Student: The target is an acetyltransferase (GNAT) domain protein from Leptospira.

Target sequence: MVFRQRVPSSFRLDVDTDLWLDCVQLKDLDGPWLSWLVDFNIIKWLEGPRMHIYNQKDLNEYWQKMESSETDLLLAIRFQGNHVGNITLTSISKFHLHATVGILLGERKIWNRGISRKCLEKVGDWALNPNGLNLVRLQAAAFSENPASVKAFLAAGFEIEGTWRKARCFDNQFYDMIWMARLAKGLL

Starting minibinder: MTWEEFLKLSEEEQEKFDDLFDEVAEELAKLAEKGEKPKLKKYEKNGRTMYTLTVKVKGKKKKLELSEFMLLFLMRKVAVEKEKMK

Modelled complex:
Amino acid sequence: MVFRQRVPSSFRLDVDTDLWLDCVQLKDLDGPWLSWLVDFNIIKWLEGPRMHIYNQKDLNEYWQKMESSETDLLLAIRFQGNHVGNITLTSISKFHLHATVGILLGERKIWNRGISRKCLEKVGDWALNPNGLNLVRLQAAAFSENPASVKAFLAAGFEIEGTWRKARCFDNQFYDMIWMARLAKGLL
Amino acid sequence: MTWEEFLKLSEEEQEKFDDLFDEVAEELAKLAEKGEKPKLKKYEKNGRTMYTLTVKVKGKKKKLELSEFMLLFLMRKVAVEKEKMK
């Protein structure tokens, strides 16, 4: 668990006034998180793995998997002291020095306030820093039909690398994915 | 209603559909607690499996025409409603 030494139980990244990232706590499993995962307006742009969380048991199993993972990191987004979303870093590779970034804002009333951009920018600054995860690259994907997500990543310093046409299938319909990346400064 | 049809709805219509699904899920959770099952009929339309779900919401019968994918999403909402009843 090499990266876990950089993410102790007291881990916190301050993002802005009343906005920070920290570790998901056991009490968060009893909050609104499960309800976000059955809200059509939230899940319409989520990829498959999180679509298989049907109940409290599934949510607890997902959390335990992420907490024990040597390659995946689950962070809570805190706004005004409330759990309002998550950021994930997945497929963290210490050999290739990259990871995949995902974000979910579950409280729709806080959308369009730049919260996603600020959180993505801060986690990127940290993950690409030698004092953080010392990664060279962060990649992310968004549905082409979700321009707000693409805009948030671009504003956080990501750049589009390509479009994976028909890369996802839901209910017999295919969807394009826009792939983006942010690189550590001074390597290019 | 298919996932594609849902995505083509306006944001206002999507909210109303989600609210309807929440109400239906609550009623289905109540039926499940009583050991009862809703009226569900399977049929084929344009080479797709579809379902007609009949359920009472606020005393009125509602019929929902759902793809299998949309029915599975409804069952996720039912599972969440069942957790709230604990």

Tutor: All structures and binding outcomes here are computed predictions, and none is confirmed by measurement.

Student: The first change is M70Q. The binder's M70, in helix 3, rests against target F40. Is this variant an improvement over the starting design?

Tutor: No, it's predicted to be a large step backward, with no reliable bound structure. A polar amide probably suits that aromatic ring less well than methionine does.

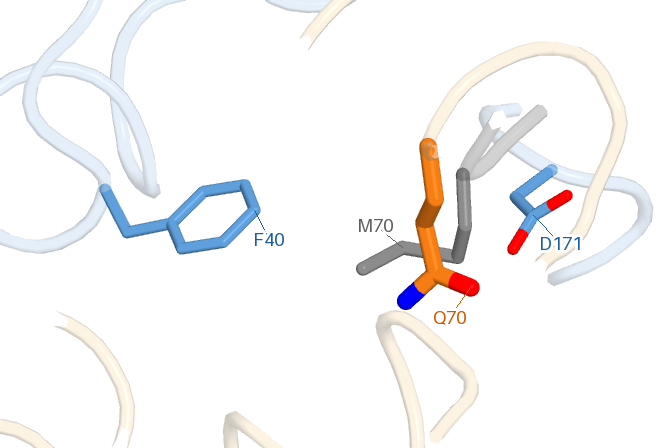
M70Q beside target F40 and D171, with the old side chain gray, the new one orange and target residues blue. These views use one predicted model apiece and draw its polar contacts as dashes; the text follows the consensus of the predictions, so the two can differ.

Student: Take W3L with F69D. In helix 1, W3 touches target F40, K44 and D171, and its backbone hydrogen-bonds to D171. In helix 3, F69 meets target F170 and D171. Which binds more tightly, variant or parent?

Tutor: The parent, by a wide predicted margin. The variant's placement is uncertain. It loses aromatic surface and may put an acid near target D171, but the two changes can't be judged separately.

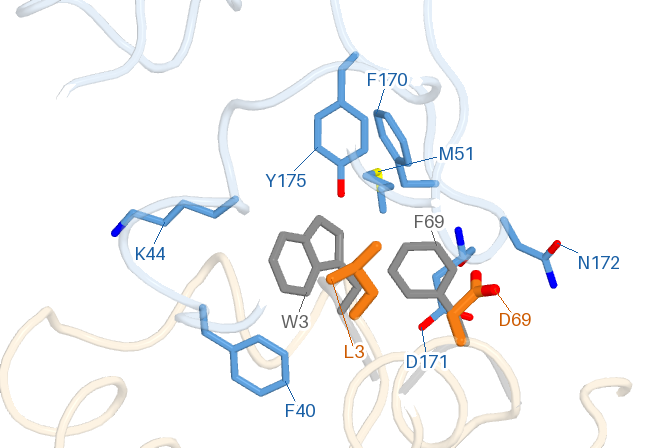
W3L and F69D laid onto the parent's pose, near target F40, K44, F170 and D171.

Student: What happens to binding with W3D and L7W? Besides W3, this replaces its helix 1 neighbor L7, which lies against target K44, W45 and Y175.

Tutor: Binding is expected to deteriorate sharply, and no dependable complex emerges. Aspartate can't cover the surface that tryptophan does, and a bulky ring at position 7 may not fit. Either could be responsible.

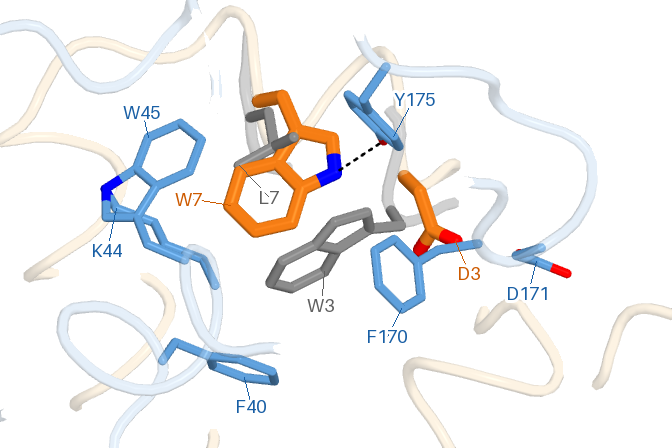
W3D and L7W among target F40, K44, W45, D171 and Y175.

Student: In helix 2, E15 hydrogen-bonds to target N41 and forms a salt bridge with target R108, while F17 touches target F40. With E15D and F17H, does the binder become less sticky?

Tutor: No, it's predicted to be about equally sticky, so the parent stays. D15 keeps both polar interactions. H17 has no lasting contact, and binder R76 loses its hydrogen bond to the backbone of target L37. The shorter acid seems adequate, and the phenyl ring at 17 seems dispensable here.

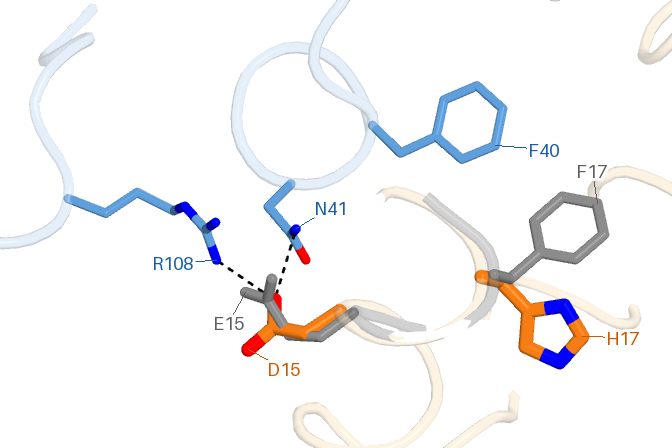
E15D and F17H with target F40, N41 and R108.

Student: L7A alone trims the leucine lying against target K44, W45 and Y175. Is that an improvement over the parent?

Tutor: No, the prediction is a step backward, without a trustworthy binding arrangement. Alanine is probably too short to fill the space beside those aromatic rings.

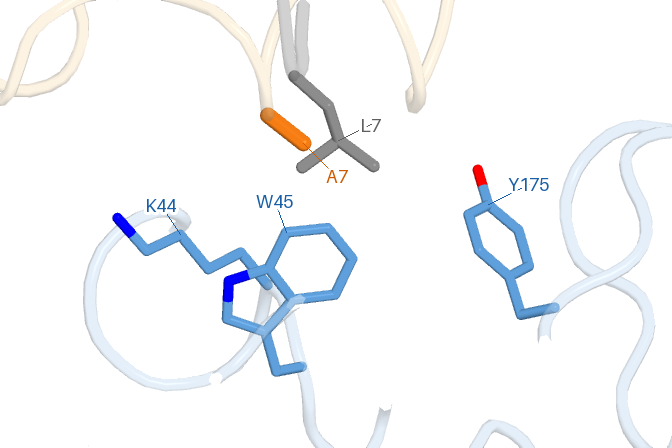
L7A beside target K44, W45 and Y175.

Student: Q14, in helix 2, hydrogen-bonds to target K44. Compare Q14F with the parent: which binds more tightly?

Tutor: The parent is predicted to bind far more tightly. The variant can't be placed with confidence, but phenylalanine cannot make the amide's hydrogen bond, and its bulk may crowd the site.

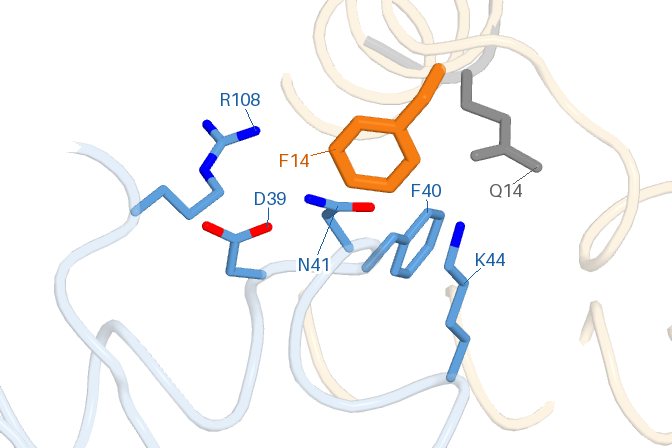
Q14F near target F40, N41 and K44.

Student: What happens when the binder carries M70Q and K77H? M70 touches target F40, while K77, also in helix 3, leans on target V38 and hydrogen-bonds to its backbone.

Tutor: Computed binding deteriorates greatly, leaving the contacts unclear. M70Q fares very poorly alone, so this tells us little about histidine at 77.

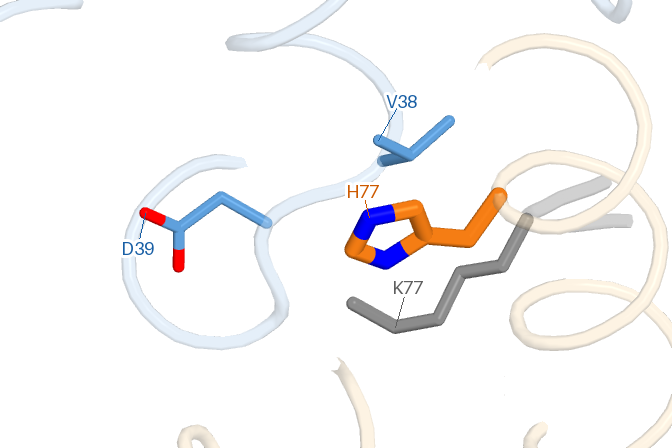
K77H next to target V38 and D39.

Student: F69 meets target F170 and D171, and F73, a turn along helix 3, meets target F40 and I43. With F69N and F73I, does the binder become less sticky?

Tutor: Yes, it's predicted to be less sticky, with no well-defined complex. Removing both rings plausibly weakens hydrophobic packing, though each one's share is unknown.

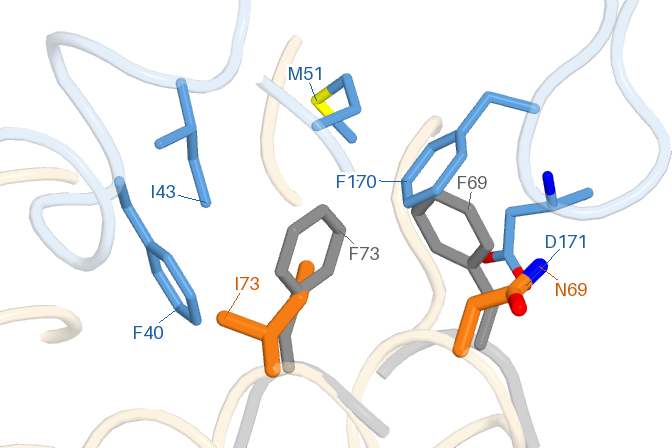
F69N and F73I with target F40, I43, F170 and D171.

Student: W3D with F69N replaces both binder rings that touch target D171. Does this variant improve on the parent?

Tutor: No, it's a large predicted setback, and its position on the target is unresolved. Small polar side chains probably can't stand in for rings that also cover target F40 and F170.

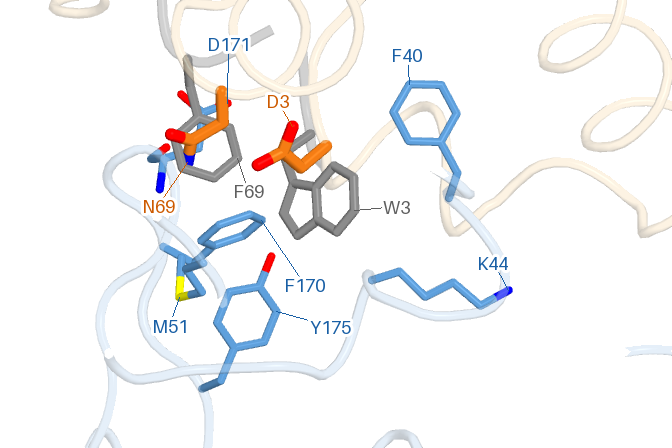
W3D and F69N near target F40, K44, F170 and D171.

Student: D22, in helix 2, has no persistent contact with the target. Which binds more tightly, D22N or the parent?

Tutor: The D22N variant, according to the prediction, and it becomes the parent. N22 has no persistent contact either, so direct contacts don't explain the gain. Removing a negative charge might ease longer-range repulsion.

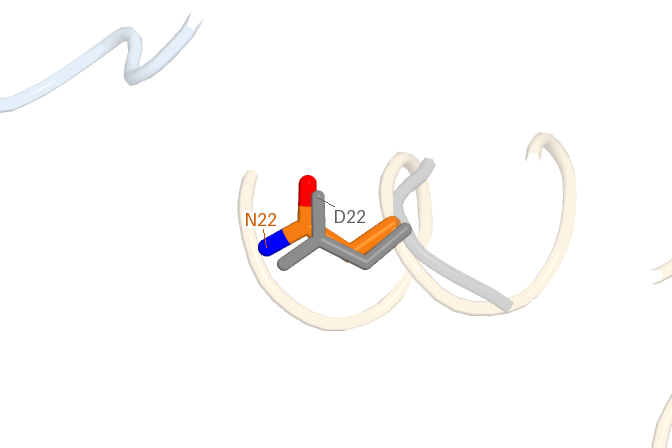
D22N, with no target residue close enough to draw.

Student: In this parent, E4 in helix 1 touches target Q173, and E15 forms a salt bridge with target R108. What happens with E4D and E15Q?

Tutor: Binding is expected to improve, and both changes carry forward. D4 still touches target Q173, and Q15 hydrogen-bonds to target N41 and R108, although binder R76 loses a bond to the backbone of target G48. The amide may suit that polar pair, but neither change is tested alone.

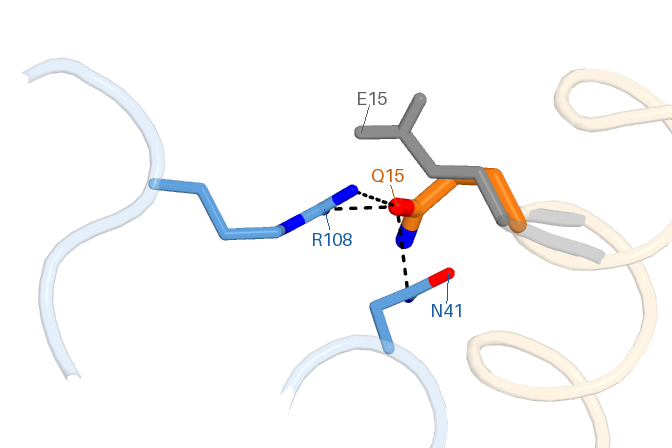
E15Q beside target N41 and R108.

Student: M85, at the end of helix 3, makes no regular contact with the target. Does M85A make the binder less sticky?

Tutor: No, modelled binding is about the same, and the parent keeps its methionine. A85 doesn't engage the target either, which probably explains the indifference.

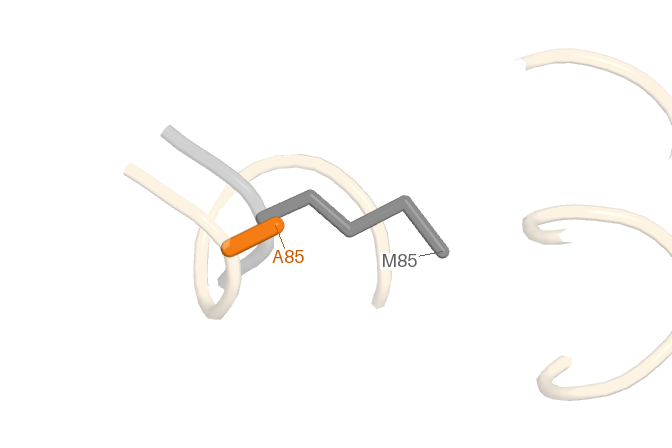
M85A, with no target residue within drawing distance.

Student: Consider D18G with K77I. In helix 2, D18 touches target F40 and hydrogen-bonds to its backbone, but sits near the like-charged target D39. K77 now touches target V38 and F40 and bonds to the V38 backbone. Is this an improvement?

Tutor: Yes, a large predicted improvement, making this the parent. G18 only grazes target F40 and N41, while I77 nestles against target V38, F40 and I43. Binder W3 gains target F170 and Y175, and binder L7 gains target E145. Meanwhile, D4 loses its packing with target Q173, and Q15 loses its earlier hydrogen bonds. Relieving charge repulsion and matching a hydrophobic patch could both help, but the credit can't be divided.

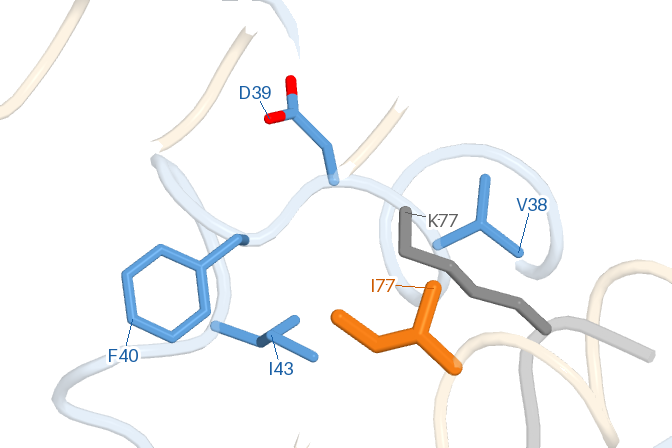
K77I with target V38, D39, F40 and I43.

Student: Binder N22 now touches target D39 and hydrogen-bonds to it and to the backbone of target F40. A79, in helix 3, touches target Y54. Which binds more tightly, the parent or a variant with N22L and A79M?

Tutor: The parent, by a large computed margin. L22 holds no stable contact, while M79 still meets target Y54. Binder D4 and R48 gain packing, but binder L7, D19 and F73 lose contacts with target E145, N41 and K44, respectively. Losing the asparagine's hydrogen bonds is a plausible cause, though methionine's bulk may contribute.

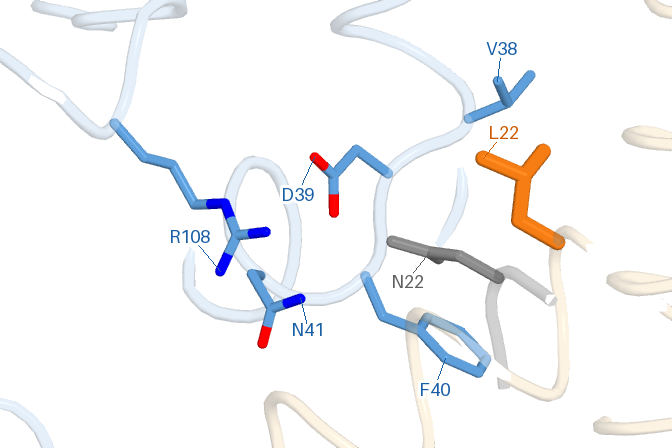
N22L near target D39, F40 and N41.

Student: Binder D4 only brushes target Q173 and Y175, as G18 does target F40 and N41. What happens with D4M and G18S?

Tutor: Binding is predicted to deteriorate sharply. M4 settles against target Q173 and Y175, S18 skims target D39 and F40, and Q15 regains a bond to target R108. However, L7 loses target E145, and binder D19 loses its hydrogen bond to target N41 and its salt bridge with R108. Either larger side chain might shift the helices enough to outweigh the added contacts.

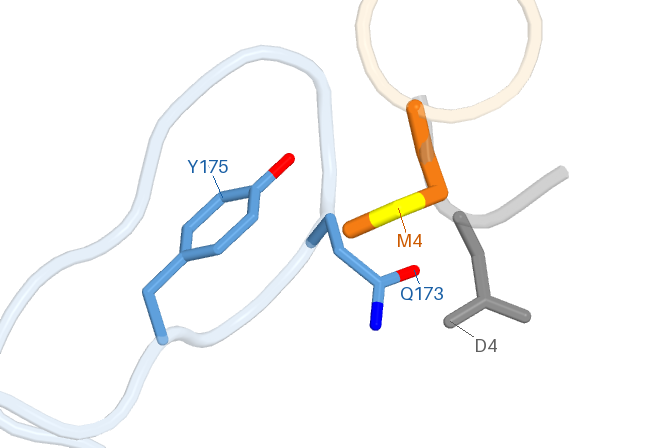
D4M beside target Q173 and Y175.

Student: Which design is best overall?

Tutor: The one carrying E4D, E15Q, D18G, D22N and K77I. It has a confidently modelled interface and is predicted to bind far better than the start.

Final sequence: MTWDEFLKLSEEEQQKFGDLFNEVAEELAKLAEKGEKPKLKKYEKNGRTMYTLTVKVKGKKKKLELSEFMLLFLMRIVAVEKEKMK

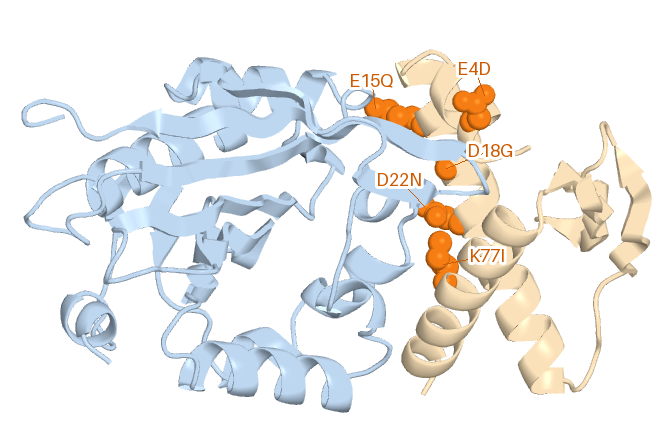
The final complex, with the target pale blue, the binder pale orange and side chains that differ from the start as orange spheres.

Student: What does this target want from a binder?

Tutor: The predictions favor hydrophobic cover around target F40, supplied by binder W3, F6, F17, F21, M70, F73 and I77. They also favor leucine at 7 against target W45 and Y175 and, judging from paired changes, an aromatic ring at 69 against target F170.

Polar contacts surround that core. Binder Q14 bonds to target K44, N22 to target D39, D19 to target N41 and R108, and R48 and S67 to target D171, while binder R76 holds the target's backbone. In helix 2, the favored design replaces acids with amides at 15 and 22 and glycine at 18, though only the change at 22 is tested alone.

The predictions argue against glutamine at 70, alanine at 7 and phenylalanine at 14. With less certainty about the individual changes, they also discourage stripping the rings from 3, 69 and 73, or pairing N22L with A79M or D4M with G18S.